The target is a lipid/polyisoprenoid-binding YceI-like domain-containing protein from unclassified Deltaproteobacteria, and the sequence used here may be just one domain of it. Its site combines a hydrophobic helix near the N-terminus, the face of a beta sheet, and the loops and short helical stretches around that sheet.

Target sequence: MKKTRVFWGIAILIVTSSCFHGRSSSGVVGYRGQTVFLKKDLSYKVGVLPKEWRVLKTPVKAAAFHNDGSHATISTDAFCGASFEDLPLKTLTGHLFAGTSKHNVIKEDEFSLDGRGALRTISTGTVDGIALKFDSVVVKKNNCTFDFIYISPPENYDGGVADFENFYIGFSF

The starting design is a 76-residue minibinder with three helices: DEEEFEELEEELEELLEEAEDEENSEEIIKSFKKFLAKFIKVAAKALGENPDPPDEFWEVLFLLIIIFLQFFRRRQ

Co-folded model of the target and the binder:
């Protein structure tokens, strides 16, 4: 067995074997087809992703997908309850990236998504010296806040972004 | 190398146990950043014996970034 494969196998096992039992404050409990399942028998629809996007096993309750060709990752999550309803979409977007350094907004677009105002933000930043490019969408509906995040190396951003667009455009709640 | 992986495993388990306690959100985020940096350092060292990171490196890296961002958001 190659040393590199053993290392990555162990790293994946460490992440997946960790339990966040008392930590499932996120609404997401599963994903199947184009449906993200939430607590209390709620669910929302997302767009279709091509076969190149593999579903990631994650210890946190979120739907996440990785594309080996572009090294891009898509994630979506939902938080339901009154605590987020009063915050502007720009503030909620800022919360997504508070852990990054040198965060720089390149573009913001307000648009309509599933009958509600949504905010798309294209930005760059670093995490421990790793340069990243982000594309995010935040929308509020029916006492829930939904986010969609696309992460890639900056040079690879264009490779998967159209798939990300199809993914969040298919949002329905 | 096996010792480094065992150390990472113990550190991650301790960090996740700490994360179950929502009282220390800023400290938890700092700890995840510290773990991510340590993971990257150990991974880079292991990869220094071979050229170019494998696809699994990017997959694990971005998975950890997603966990970090989702966790940090829940603490806001």
């Amino acid at each position: 067995m190659k040393k590199t494969r053993v290392f990555w196998g162990i790293a994946i096992l460490i992440v997946t074997s960790s339990c966040f039992h008392g930590r499932s404050s996120s609404g997401v409990v599963g994903y199947r087809g184009q449906t993200v399942f939430l607590k209390k028998d709620l669910s929302y629809k997302v767009g279709v992703l091509p076969k190149e996007w593999r579903v990631l096993k994650t210890p946190v309750k979120a739907a996440a997908f990785h594309n080996d060709g572009s090294h891009a990752t898509i994630s979506t999550d939902a938080f339901c309850g009154a605590s987020f309803e009063d915050l502007p979409l720009k503030t909620l977007t800022g919360h997504l990236f508070a852990g990054t350094s040198k965060h720089n907004v390149i573009k913001e677009d307000e648009f309509s998504l599933d009958g509600r105002g949504a905010l798309r933000t294209i930005s760059t930043g670093t995490v421990d010296g790793i340069a990243l490019k982000f594309d995010s969408v935040v929308v509020k509906k029916n006492n829930c806040t939904f986010d969609f995040i696309y992460i890639s190396p900056p040079e690879n951003y264009d490779g998967g972004v159209a798939d990300f667009e199809n993914f969040y455009i298919g949002f329905s709640f | 190398d096996e010792e480094e992986f065992e150390e990472l495993e113990e550190e991650l388990e301790e960090l996740l146990e700490e994360a179950e306690d929502e009282e220390n959100s800023e400290e938890i985020i700092k700890s995840f950043k510290k773990f991510l940096a340590k993971f990257i350092k150990v991974a880079a060292k292991a990869l220094g014996e071979n050229p170019d990171p494998p696809d699994e490196f990017w997959e694990v890296l971005f998975l950890l970034i997603i966990i970090f961002l989702q966790f940090f958001r829940r603490r806001q």

All structures and binding outcomes below are predictions from modeled target–binder complexes, and none has been measured. Each step makes one swap in the binder and compares the result with the running best, which is initially the starting design.

## Step 1: I67->V

Carrying I67->V, the binder is predicted to attach to the target about as firmly as before. In helix 3, I67 rests against target P59 and V60. Valine, one carbon shorter, gives up those contacts and only grazes target V15. The extra reach of isoleucine seems to count for little here, and the starting design remains the running best.

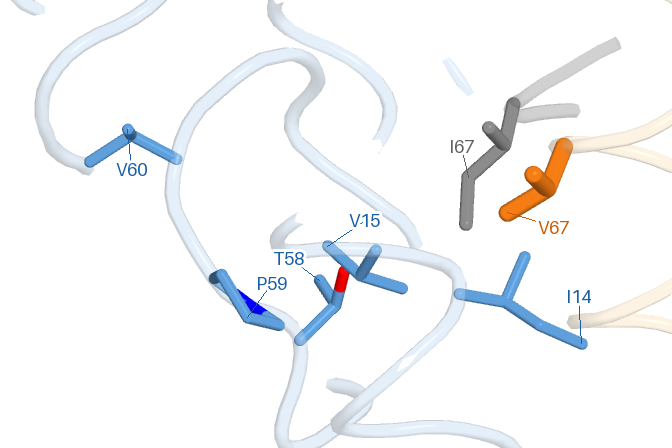
I67->V near target V15, P59 and V60, with the old side chain in gray, the new one in orange and target residues in blue. These views use one predicted model apiece and draw its polar contacts as dashes; the description keeps to bonds found in a majority of the models.

## Step 2: E59->H

Swapping in E59->H is expected to leave a weaker binder. E59, in helix 3, forms a salt bridge with target R54 and lies against target L56 and H66, though it is also near the negative target D68. The histidine variant cannot be placed reliably on the target, so its contacts are unknown. Losing the charge that pairs with R54 is a plausible cause, and E59 stays.

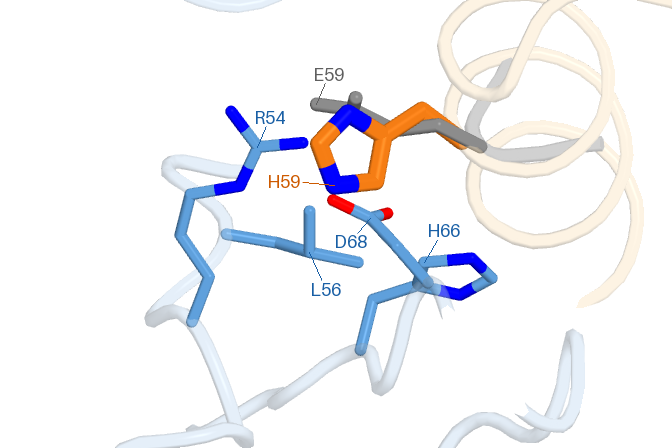
E59->H with target R54, L56, H66 and D68.

## Step 3: Q70->W

The modeled complex suggests that Q70->W, versus the running best, leaves binding essentially unchanged. Q70, in helix 3, only brushes target A62 and D77. Tryptophan leans on target V60 and K61 and hydrogen-bonds to D77. Elsewhere, binder L36 meets target D128 while binder V60 loses target W8. The gains and the loss may offset each other, and the swap is not kept.

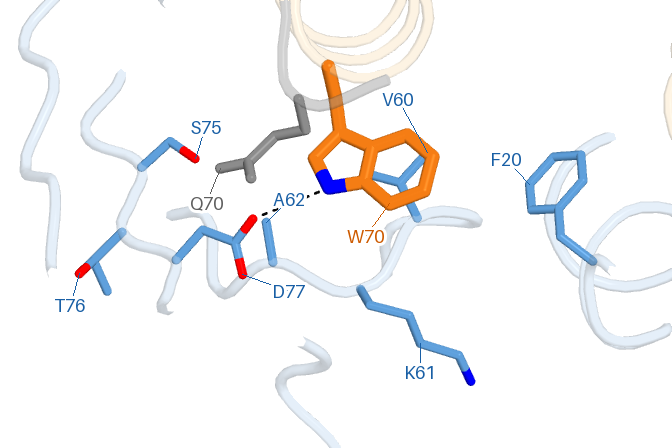
Q70->W with target V60, K61, A62 and D77.

## Step 4: F62->G

If F62->G is applied to the binder, predicted binding goes up. F62, in helix 3, lies across target H71, L132, I151, S152 and P153, whereas glycine makes only a faint contact with target T73. The binder repositions, bringing its I65 against target V127 and I151 and its E20 against target H21.

Glycine usually destabilizes a helix, and this swap removes a well-packed ring. One reading is that the ring holds the binder away from a better overall fit. F62->G enters the running best.

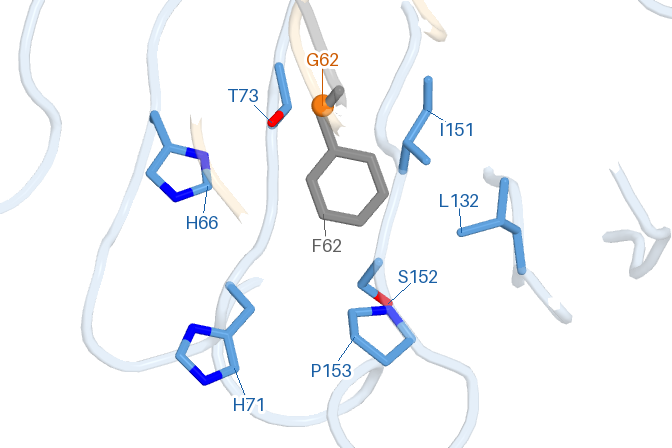
F62->G with target H71, T73, L132, I151 and P153.

## Step 5: E20->R

The complex between the target and the E20->R variant is predicted to be about as tight as the running best. Binder E20, in helix 1, touches and hydrogen-bonds to target H21. Arginine instead lies against target F20 and makes a backbone hydrogen bond with target R23. Either charge finds partners on this stretch of the target, which may explain the tie, and the binder keeps E20.

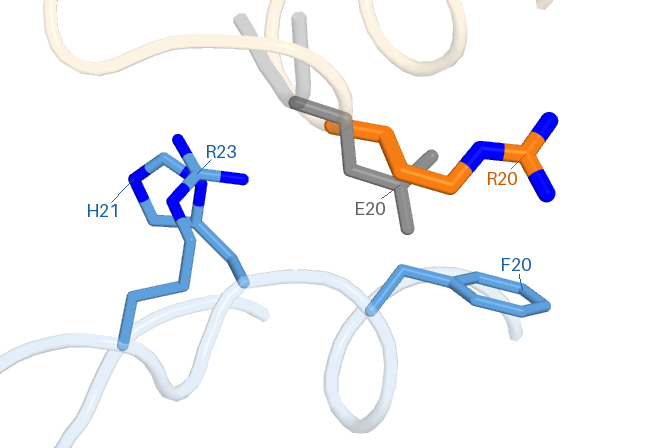
E20->R with target F20, H21 and R23, the old binder being superimposed on the new pose.

## Step 6: L63->A

Carrying L63->A, the binder is expected to hold the target with much the same firmness. L63, in helix 3, contacts target L56 and T58, and alanine retains only T58. Binder E20 also stops resting on target H21. A large hydrophobic side chain appears dispensable at position 63, but trimming it brings no gain, so L63 stays.

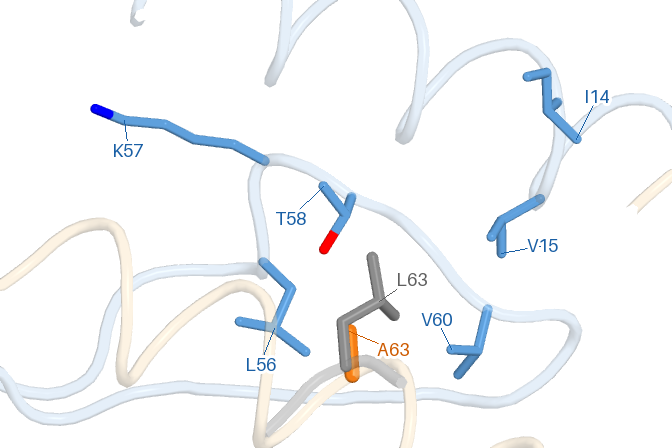
L63->A with target L56 and T58.

## Step 7: L36->I

Swapping in L36->I gives a stronger binder in the prediction. Leucine and isoleucine both sit against target V127 from helix 2, so the local contact does not explain the gain. The binder settles differently, with its F5 reaching target A11, its A43 reaching target W8 and its D55 hydrogen-bonding to target H71. Moving the side chain's branch point may adjust how the helices sit. L36->I is carried forward alongside F62->G.

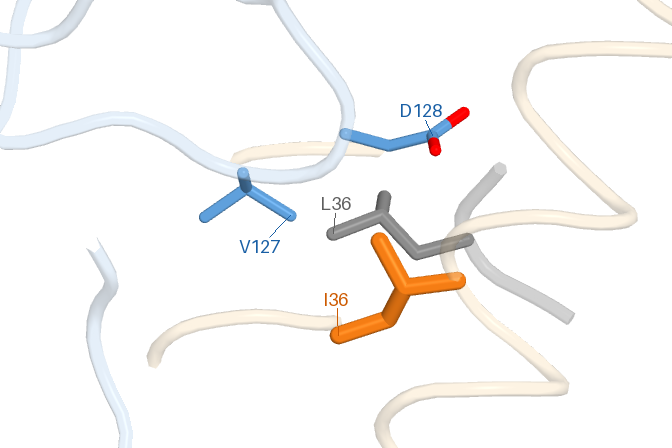
L36->I with target V127 and D128.

## Step 8: A37->Y

The modeled complex suggests that A37->Y loosens binding relative to the running best. A37, in helix 2, fits against target D128, which tyrosine hardly reaches despite its size. The binder moves, and although its F32 finds target F20, its F5, L16 and I36 lose target A11, P59 and V127, respectively. The ring is probably too bulky for this close approach, and alanine is retained.

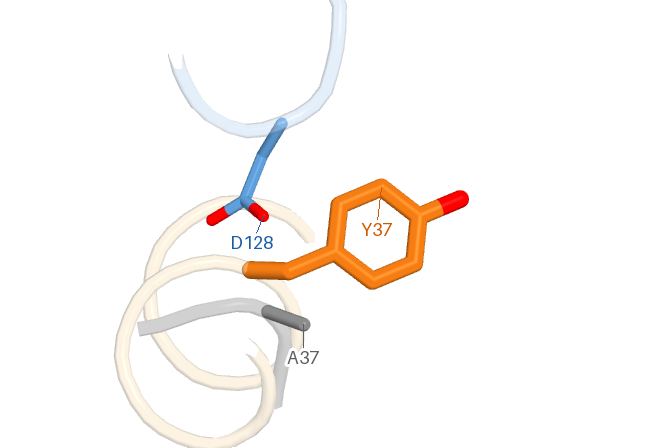
A37->Y beside target D128.

## Step 9: E56->L

If E56->L is applied, binding is predicted to go down. Binder E56, early in helix 3, lies along target W8 and I12. Leucine might seem a natural match for these hydrophobic residues, yet it makes no lasting contact with the target. Binder F5, L16 and A46 also lose target A11, P59 and F7, respectively. Glutamate may suit an edge where its carbon chain can pack while its charge stays in water. The swap is dropped.

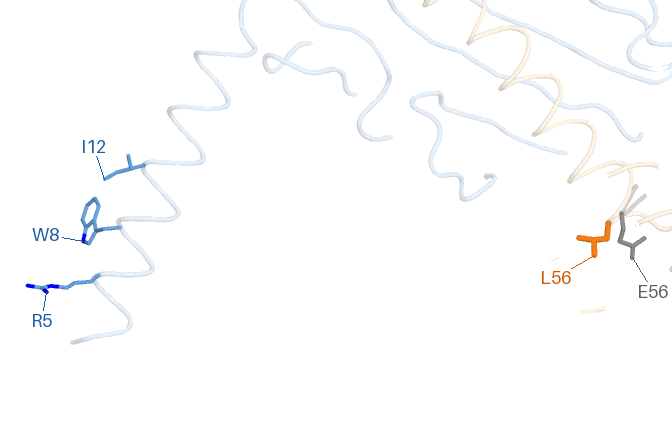
E56->L with target R5, W8 and I12.

## Step 10: Q76->N

The complex between the target and the Q76->N variant is modeled as binding about as tightly as the running best. Both amides touch target H95 from the binder's C-terminal end. Binder L69 gains target L96, while binder R74 loses a salt bridge with target D77. The shorter amide appears to do much the same job, and Q76 stays.

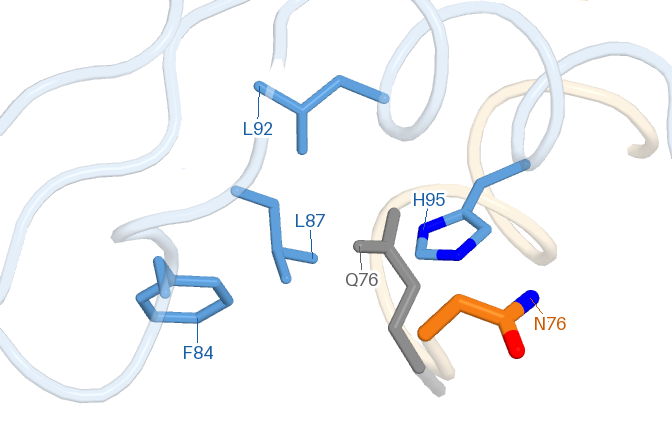
Q76->N with target F84, L92 and H95.

## Step 11: F72->L

Carrying F72->L, the binder is predicted to attach more firmly. F72, late in helix 3, presses on target H95 and A98, while leucine only skims target H95, L96 and G99. Binder L69 gains target L96 and binder E2 gains target F7, but binder I36, I65 and Q70 lose target V127, L132 and D77, respectively.

These mixed changes do not clearly account for the gain, though a smaller side chain may let the helix seat more comfortably. F72->L joins the running best.

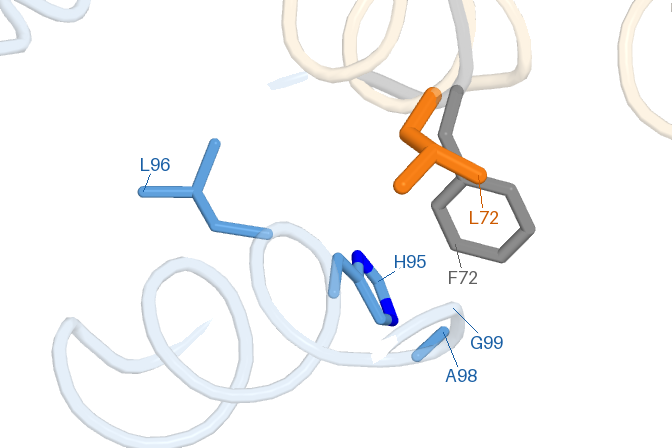
F72->L with target H95, L96, A98 and G99.

## Step 12: P54->Y

Swapping in P54->Y is expected to leave an about equally good binder. P54, in the loop before helix 3, has no persistent target contact at this stage, and tyrosine only brushes target F7 and H71. As the binder repositions, its F5 gains target V6 and I10 and its E9 gains target L13. Binder E2, L12 and F39 lose target F7, V15 and W8, respectively. This looks like an even trade along the target's N-terminal helix, and P54 stays.

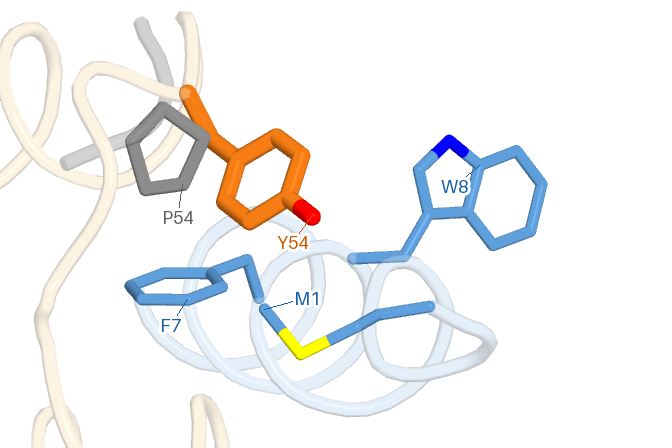
P54->Y with target M1, F7 and W8.

## Step 13: F68->D

The modeled complex suggests that F68->D, versus the running best, greatly loosens binding. Binder F68, in helix 3, lies against target G99, where the lack of a side chain lets a ring approach the backbone. Aspartate holds no stable contact with the target, and the binder is displaced. Its L63 and I65 gain target L56 and L132, but its E2, L12 and F39 lose target F7, V15 and W8.

Step 12 loses those same contacts without harm, although it replaces them along that helix. The likelier cause here is putting a short, charged side chain in a hydrophobic position, and F68 is retained.

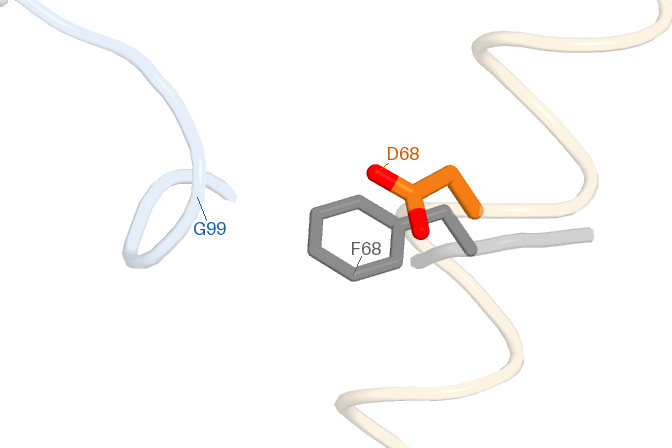
F68->D beside target G99.

## Step 14: K33->D

If K33->D is applied to the binder, predicted binding goes down sharply. K33, in helix 2, only lightly touches target G99 and D128, but its positive charge complements D128. Aspartate puts a negative charge beside that acid, and repulsion is the likely penalty. Binder E2 and L12 also lose target F7 and V15, and binder D55 loses a hydrogen bond to target H66. K33 stays, a reminder that a residue can matter with very little direct contact.

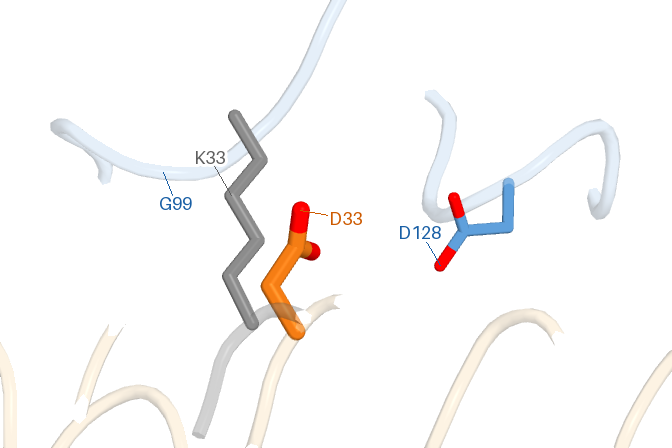
K33->D with target G99 and D128.

## Step 15: Q70->H

The complex between the target and the Q70->H variant is predicted to be tighter than the running best. Q70 now rests on target S26 and V60. Histidine keeps V60, adds target K61 and F79, and hydrogen-bonds to target D77. Binder F71 also gains target V60, while binder R74 loses target S25.

Tryptophan reaches V60, K61 and D77 in step 3 without a gain, so the hydrogen bond alone is unlikely to be the explanation. The smaller ring and its contact with F79 may matter, as may the swaps adopted since then. Q70->H is carried forward.

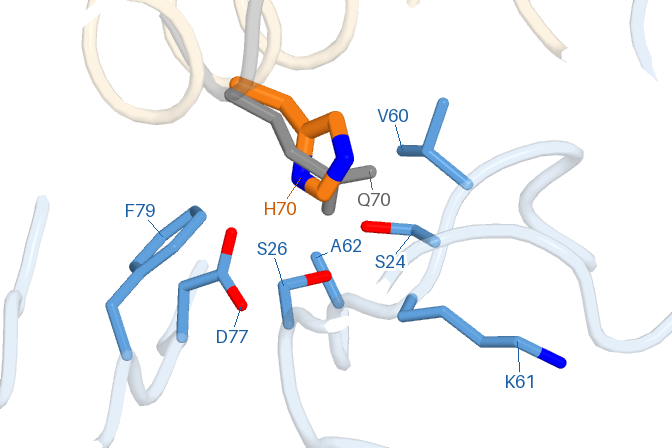
Q70->H with target S26, V60, K61, D77 and F79.

## Step 16: I66->V

Carrying I66->V, the binder is expected to attach with roughly equal firmness. I66, in helix 3, meets target S75, I149 and I151 on the sheet. Valine keeps S75 and trades the isoleucines for target A64. Either branched hydrophobic side chain seems adequate, and the running best keeps I66.

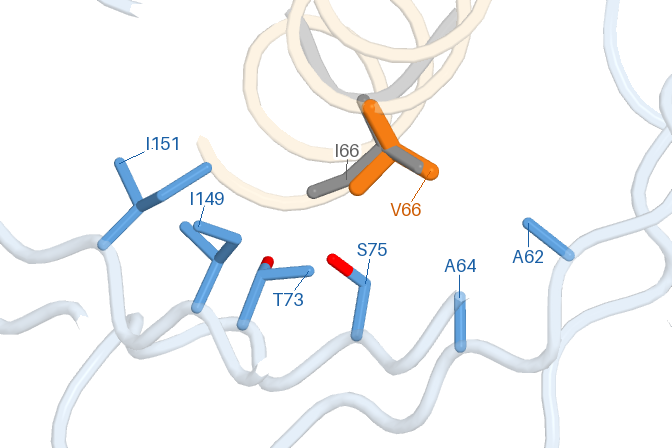
I66->V with target A64, S75, I149 and I151.

## The resulting design

The best design overall carries L36->I, F62->G, Q70->H and F72->L. It is predicted to bind far better than the starting design, and its interface is modeled with confidence.

Final sequence: DEEEFEELEEELEELLEEAEDEENSEEIIKSFKKFIAKFIKVAAKALGENPDPPDEFWEVLGLLIIIFLHFLRRRQ

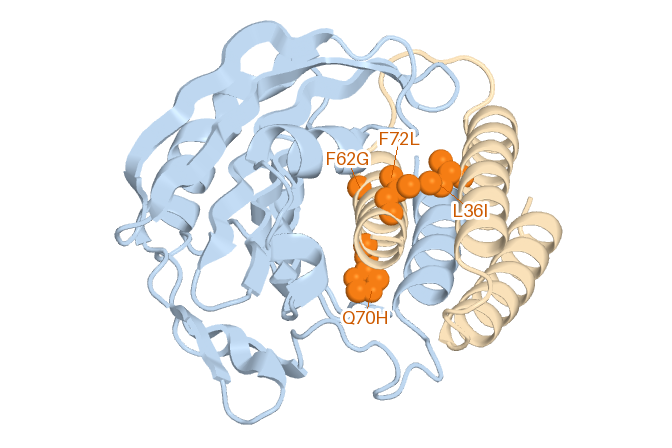
The whole final complex, with the target in pale blue, the binder in pale orange and the side chains that differ from the start as orange spheres.

## What the target wants

The predictions favor a binder that lays helix 3 across the sheet while also covering the target's N-terminal helix. In the final model, binder F5, L12, F39 and F57 help cover target F7, W8, I14 and V15. Binder W58, I65, I66 and L69 supply hydrophobic contact with target P153, I151, I149 and L96, and binder R73 pairs with target D147. Of these binder positions, only 66 is tested directly.

Among the tested binder positions, the predictions favor glutamate at 59 to pair with target R54, lysine at 33 near target D128, phenylalanine at 68 against target G99, and histidine at 70 beside target D77 and F79. They also prefer glutamate to leucine at 56 and isoleucine to leucine at 36. Less bulk does better at several places, with alanine favored at 37, glycine at 62 and leucine at 72. Positions 20, 54, 63, 66, 67 and 76 tolerate the alternatives tried.

The largest predicted losses come from aspartate at binder positions 33 and 68, so avoid negative charge beside target D128 or in place of the ring on target G99. The predictions also argue against giving up the salt bridge to target R54, and against adding or keeping an aromatic ring simply because it offers more surface.